The starting design was an antibody Fv directed at the tail assembly chaperone of Andromedavirus. All structures and binding outcomes described here were predicted computationally, and none was measured in an experiment.

Target sequence: MDYLIKKSTQEITVMGRKIQVKNLSHGEKGSAMSIAMKIDPMSRTSSIDAMLLVTAQTAASIVDWDLVGEDGKKLPISVETLNNVLSPQFVEELIEVVQEKTQSGITESEKKA

Starting design: VH: QVQLVQSGAEVKKPGASVKVSCKASGYIDDLDFINWMRQAPGQGLEWMGWIYNLNSDTTYADKFQGRVTFTLDTSISTAYMELSRLRSDDTAVYYCARQAFIQGLGLTVDIWGQGTLVTVSS VL: DVVMTQSPLSLPVTLGQPASISCRSSQSVSVRPRLSFLHWYLQKPGQSPQLLIYEASNRASGVPDRFSGSGSGTDFTLKISRVEAEDVGVYYCMQIFFSPYTFGQGTKLEIK

Modelled complex:
Amino acid sequence: MDYLIKKSTQEITVMGRKIQVKNLSHGEKGSAMSIAMKIDPMSRTSSIDAMLLVTAQTAASIVDWDLVGEDGKKLPISVETLNNVLSPQFVEELIEVVQEKTQSGITESEKKA
Amino acid sequence: QVQLVQSGAEVKKPGASVKVSCKASGYIDDLDFINWMRQAPGQGLEWMGWIYNLNSDTTYADKFQGRVTFTLDTSISTAYMELSRLRSDDTAVYYCARQAFIQGLGLTVDIWGQGTLVTVSS
Amino acid sequence: DVVMTQSPLSLPVTLGQPASISCRSSQSVSVRPRLSFLHWYLQKPGQSPQLLIYEASNRASGVPDRFSGSGSGTDFTLKISRVEAEDVGVYYCMQIFFSPYTFGQGTKLEIK
């Protein structure tokens, strides 16, 4: 099946937990931007929430994890979990490692240049 | 590889409008933004706003709200900035610039057009 | 609006000597130390601005390694390890963390 794009996932470790991550597709990048775009209904102007963009990109990059809540059930991979459930320290390290491993959407040809 | 080529210099009278074009000579991603800046003679850079290529959403700096309009013609890869009710203090070089969406590094304003001088004089 | 304050505004430098430009923001423009929404530009005489450093510390493609950026939060520095004649122009910092995007006043680097 050499005509298909191979899935490229990699494993990262954050505070002893193993997490599967991937690069974002074009559609996933657009979805992350849509999450981060804020519209002021009074002025009808748009703005980008930079913190939310980074959080949405991070959540979308995560393929799988074994993190569980107090009930022992696997936590959903979502912006809500990152913002409201996981500790700030864990999320800070998660964002840093995910961003390092998925390093900007620069193609391999752009990096070689 | 992307270049932004702007329309030529313009001389206008107060009260008129000007429309500056910004044509991309390469691929422009629909997730990118086109920003507009200006620079009065001998002065610094001032941000006017952006237009989102995906859906033509705009933001305008408050100073220009109500006087400026950004538009896109995706069929010819061209962005436009129109500034109305011109005053002498609108005399400036106007720039378009690409803001690229880069995963993990946020958004970078990386490629600028050559600039368009708009002179407003009576 | 976030105010970006550059220092110095005028920077005469002897060829081959180091130069340093400070940029301070009125509010933090960083998510993380490595994720600062702060860019540096050089506008050479008669030219449009060109990107030097993005996100505080990353050199743009084609920018010589004598240029480096550092800082986070509200305090940022651009350094040139050895100034060359082609480095003449006005240097701007720009933040894109908050709307509206704002620039510093500019630092004019000249060879004395």

Residues are numbered sequentially along each chain, not by an antibody scheme, and binder residues are marked heavy or light.

In CDR-H1, heavy D29 and D30 hydrogen-bonded to target H26, while heavy L31 lay against the helix at target H26, K29 and G30. Heavy F33, W50, Y52 and L107 together covered a hydrophobic patch formed by target M33, M37 and I48. Heavy T58 and T59 hydrogen-bonded to the strand backbone at target S46, and heavy F101 rested on target K29 and Q57. Light V31, R32, L35, F37 and F97 met a helical surface comprising target A50, M51, V54, E92 and Q99.

## Design 1: light F97Y

Light F97, in CDR-L3, rested against target A50. Mutating it to tyrosine likely left complex formation unaffected, and the starting design remained the running best. The tyrosine kept the A50 contact, which suggests that the site had room for a hydroxyl but little use for it.

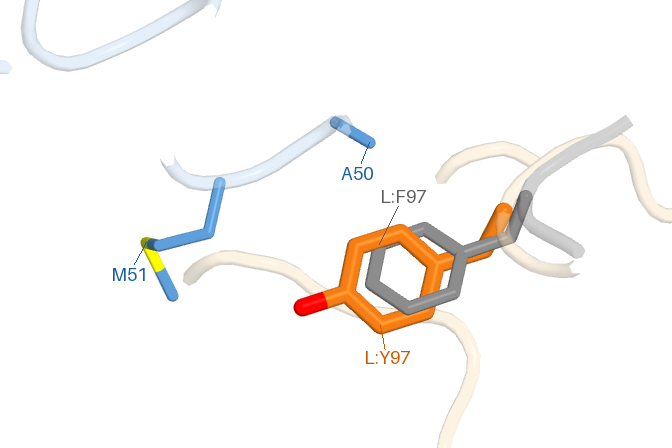
Light F97Y beside target A50 and M51, with the old side chain in gray, the new one in orange and target residues in blue. Each close-up shows one of several predicted models, with close polar atoms joined by dashes; a bond that most other predictions lack is treated as absent in the text.

## Design 2: heavy Y52V

Heavy Y52, in CDR-H2, lay across target M33 and M37. For Y52V, the model expected binding to fall sharply, and the mutation was dropped. Valine only grazed M37, and heavy L107 also lost contact with M33, while heavy L31 traded target H26 for M33. Methionines pack well against aromatic rings, and a short, branched side chain probably could not cover this pair.

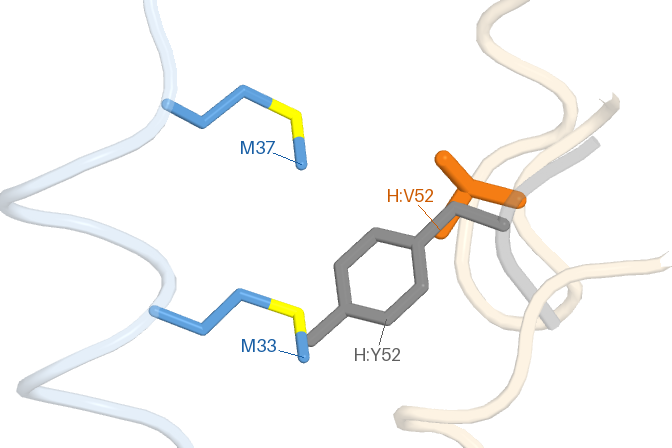
Heavy Y52V with target M33 and M37.

## Design 3: heavy D30Y

Heavy D30, in CDR-H1, formed a hydrogen bond with target H26. With D30Y in place, the target was predicted to be engaged about as well as by the running best, so the aspartate stayed. The tyrosine leaned against H26 instead, and that packing may have offset the lost bond.

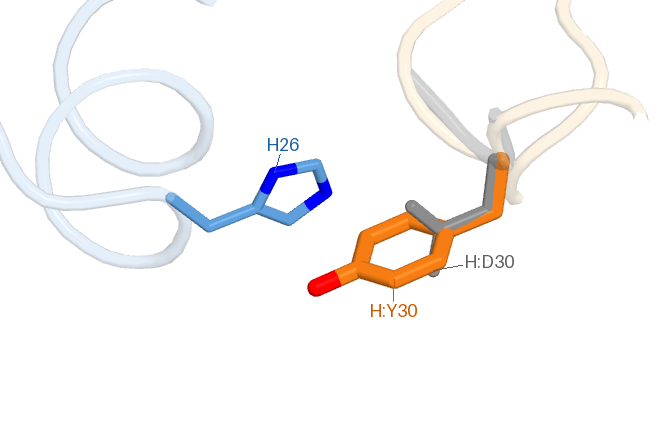
Heavy D30Y with target H26.

## Design 4: heavy T58V

Heavy T58, in CDR-H2, was hydrogen-bonded to target S46, backbone to backbone. T58V likely made little difference to complex formation and was not kept. Valine preserved the bond, as might be expected when only main-chain atoms are involved and the two side chains are similar in shape.

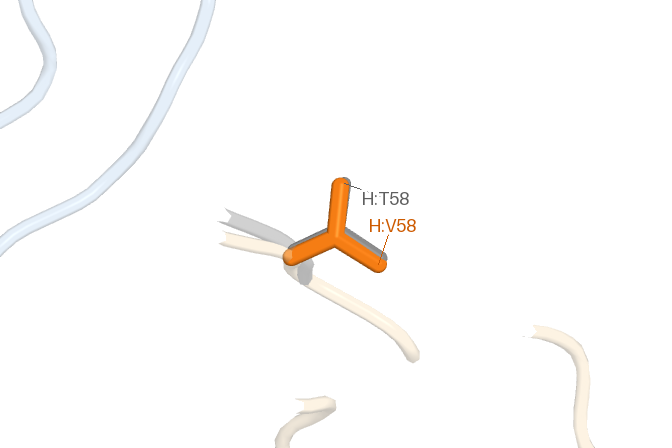
Heavy T58V, with no target residue near enough to be drawn.

## Design 5: heavy T108V

Heavy T108, in CDR-H3, had no consistent contact with the target. For T108V, the model expected binding to rise, and this design became the running best. The valine packed against target I106, so replacing a hydroxyl with a methyl plausibly gave that loop residue a nonpolar partner. Contacts also appeared at the target's C-terminal end: heavy V2 met A113, heavy Y27 met K112, and heavy D29 gave up its bond to target H26 for a salt bridge with K112.

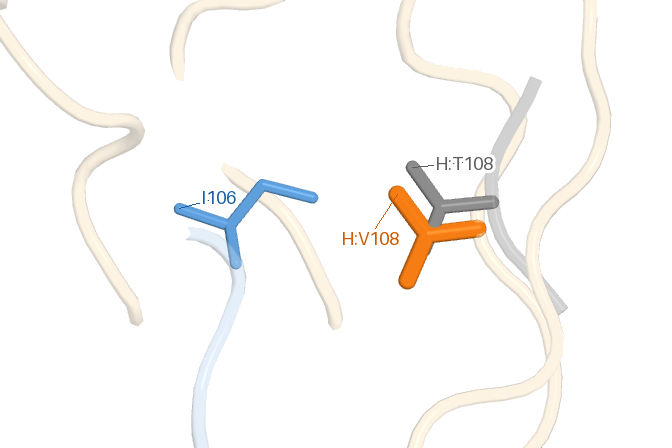
Heavy T108V with target I106.

## Design 6: heavy R98Q

In the running best, heavy R98 at the base of CDR-H3 hydrogen-bonded to target S109. With R98Q in place, predicted engagement was worse, and the arginine was retained. Glutamine lost the bond and only brushed target K112, and the contacts of heavy V2, Y27 and I102 with target A113, K112 and G105 disappeared. Arginine's reach probably helped to hold this end of the target.

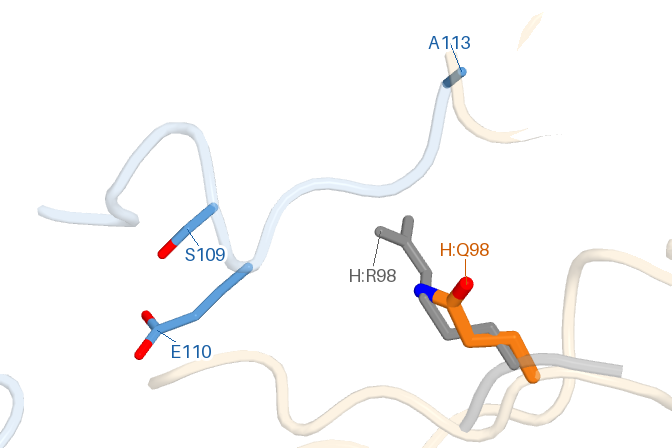
Heavy R98Q with target S109, E110 and A113.

## Design 7: light S61G

Light S61, in CDR-L2, made a hydrogen bond to target E110. S61G likely left complex formation much as it was, and it was not carried forward. Glycine had no lasting contact, and the heavy-chain contacts with target K112 and A113 also lapsed. These peripheral interactions apparently contributed little.

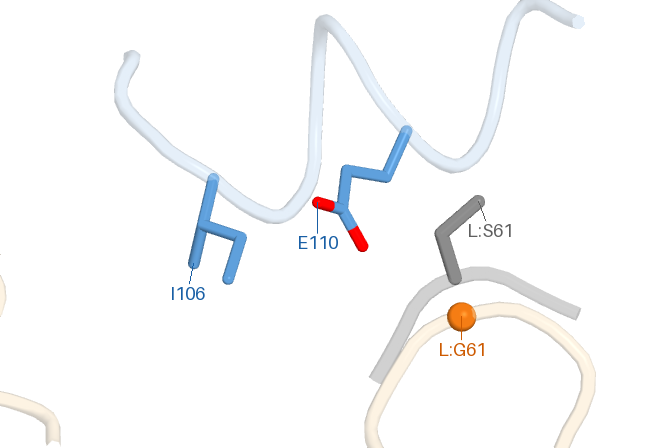
Light S61G with target I106 and E110.

## Design 8: heavy D110S

Heavy D110, in CDR-H3, touched target I106 and hydrogen-bonded to target S109. For D110S, the model expected binding to hold, and the running best was unchanged. Serine stayed against I106 but lost the S109 bond, and light S61 lost its bond to target E110. Neither these bonds nor the negative charge seemed necessary.

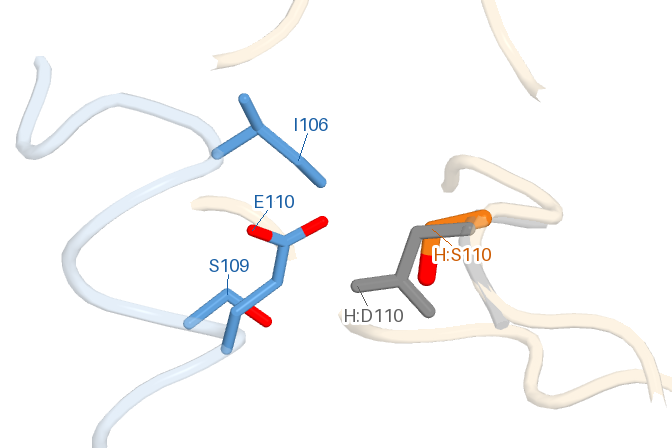
Heavy D110S with target I106, S109 and E110.

## Design 9: heavy L31R

Heavy L31, in CDR-H1, nestled against target H26, K29 and G30. With L31R in place, the target was predicted to be engaged far worse than by the running best, and the mutation was discarded. Arginine kept only the G30 contact. Heavy D30 lost its bond to H26, and heavy Y52 and F101 parted from target M33 and L53, respectively. A long cationic side chain was probably a poor fit for a close-packed site beside the positive K29.

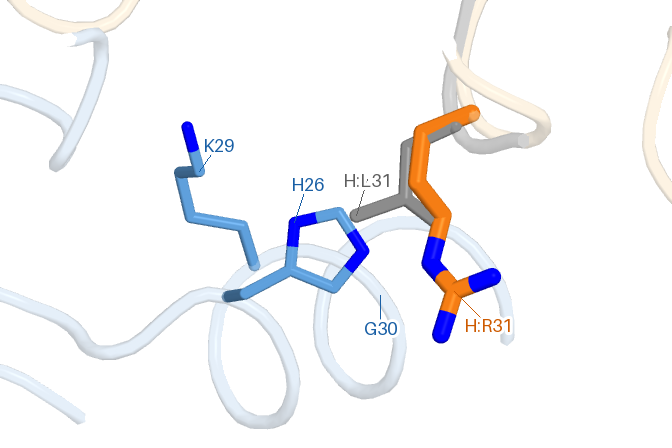
Heavy L31R with target H26, K29 and G30.

## Design 10: heavy L31K

The same leucine, seated on target H26, K29 and G30, was next mutated to lysine. L31K likely disfavored complex formation strongly, so leucine stayed. Lysine touched H26 and G30 and even hydrogen-bonded to H26, but the K29 contact was gone, as was the bond from heavy R98 to target S109. Both cationic replacements lost K29, consistent with charge repulsion, a need for leucine's nonpolar shape, or both.

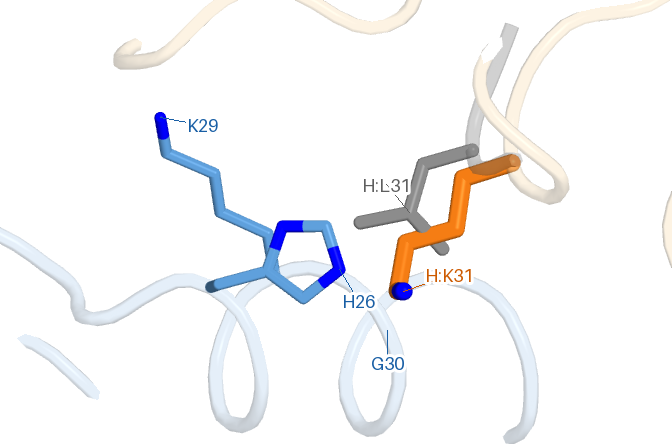
Heavy L31K with target H26, K29 and G30.

## Design 11: heavy G106D

Heavy G106, in CDR-H3, made only glancing contact with target L53 and Q57. For G106D, binding was expected to stay level, and the mutation was not adopted. The aspartate hydrogen-bonded to target Q103, and heavy G104 and L105 reached target K29 and L24, while contacts with target K112 and A113 were lost. The contacts do not clearly explain why the gains brought no benefit.

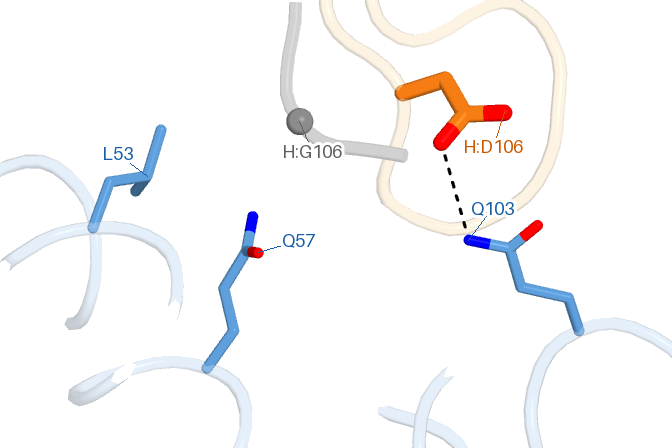
Heavy G106D with target L53, Q57 and Q103.

## Design 12: light R32T

Light R32, in CDR-L1, lay against target E92 without forming a salt bridge. With R32T in place, modelled engagement improved on the running best, and the mutation was carried forward alongside heavy T108V. Threonine fitted against target E92, I95 and E96 and hydrogen-bonded to E96, which also gained a backbone hydrogen bond with light R34. Although arginine might seem the natural partner for an acidic helix, the smaller residue probably let the loop settle closer.

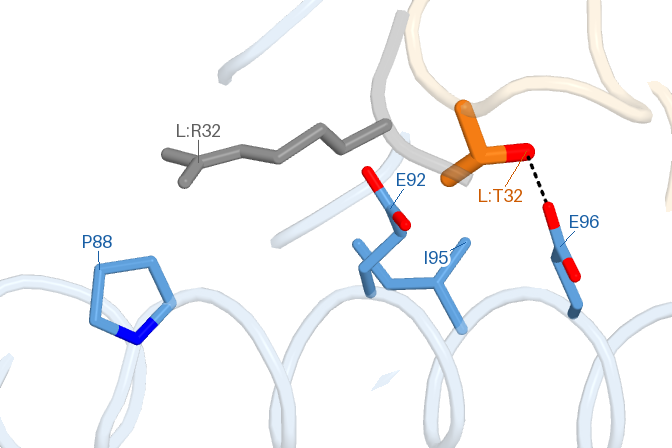
Light R32T with target P88, E92, I95 and E96.

## Design 13: light R34K

Light R34, in CDR-L1, met target E96 through packing and a backbone hydrogen bond, and formed a salt bridge with target E100. R34K likely had little effect on complex formation, and arginine remained. Lysine preserved both E96 interactions but not the salt bridge, suggesting that the bridge was dispensable.

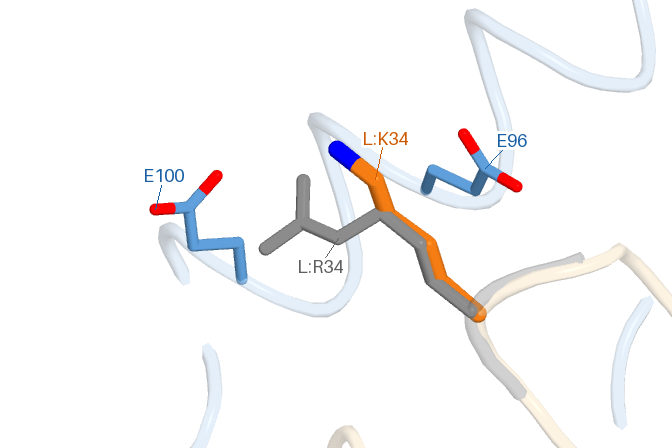
Light R34K with target E96 and E100.

## Design 14: heavy I102T

Heavy I102, in CDR-H3, sat against target G105. For I102T, the model expected binding to strengthen, making this the running best. The threonine and heavy G104 both formed backbone hydrogen bonds with target K29, heavy L105 reached target V98, and heavy D29 regained its bond to target H26. Since the gains involved the backbone and other residues, threonine may have acted by letting the loop reposition.

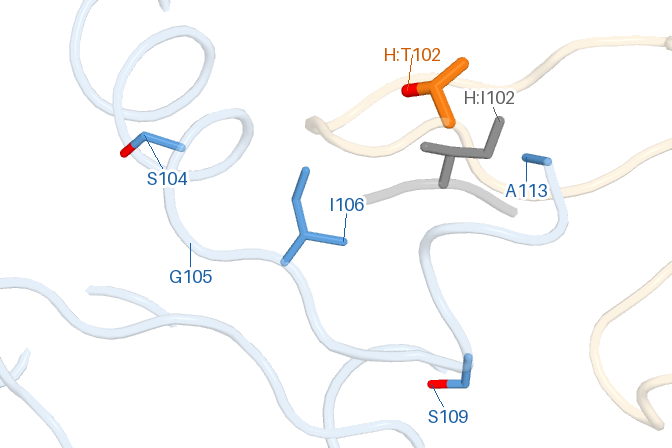
Heavy I102T with target S104, G105, I106, S109 and A113.

## The best design and what the target wants

Design 14 was the best overall. It combined heavy I102T/T108V with light R32T and was predicted to bind far better than the start.

Final design: VH: QVQLVQSGAEVKKPGASVKVSCKASGYIDDLDFINWMRQAPGQGLEWMGWIYNLNSDTTYADKFQGRVTFTLDTSISTAYMELSRLRSDDTAVYYCARQAFTQGLGLVVDIWGQGTLVTVSS VL: DVVMTQSPLSLPVTLGQPASISCRSSQSVSVTPRLSFLHWYLQKPGQSPQLLIYEASNRASGVPDRFSGSGSGTDFTLKISRVEAEDVGVYYCMQIFFSPYTFGQGTKLEIK

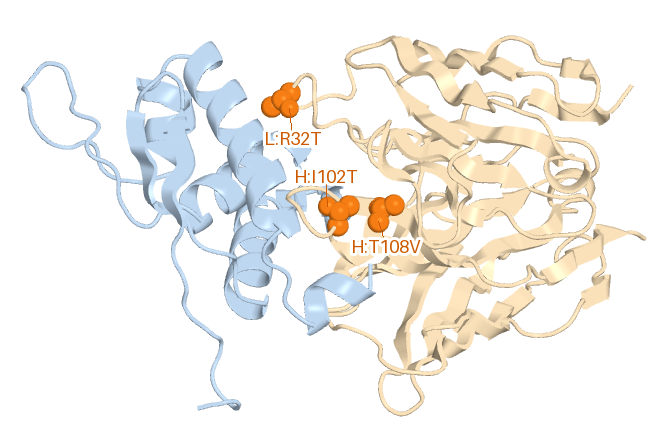
The whole final complex, with the target in pale blue, the binder in pale orange and the side chains of heavy I102T/T108V and light R32T as orange spheres.

The predictions favored nonpolar and aromatic cover for the target surface from H26 to M37, with leucine at heavy 31 and a large ring such as tyrosine at heavy 52. Heavy F33, W50, F101 and L107 completed that cover, though they were never mutated. In CDR-H3, the model preferred valine at heavy 108 against target I106, arginine at heavy 98 reaching target S109, and the small, polar threonine at heavy 102. At light 32, it preferred a compact hydrogen-bonding residue to arginine against target E92, I95 and E96.

Heavy 30, 58, 106 and 110 and light 34, 61 and 97 each tolerated the one substitution tried, so a polar contact gained or lost was by itself a poor guide to predicted binding. The changes to avoid were, above all, a positive side chain at heavy 31 or a small one at heavy 52, and to a lesser degree a shorter, neutral one at heavy 98.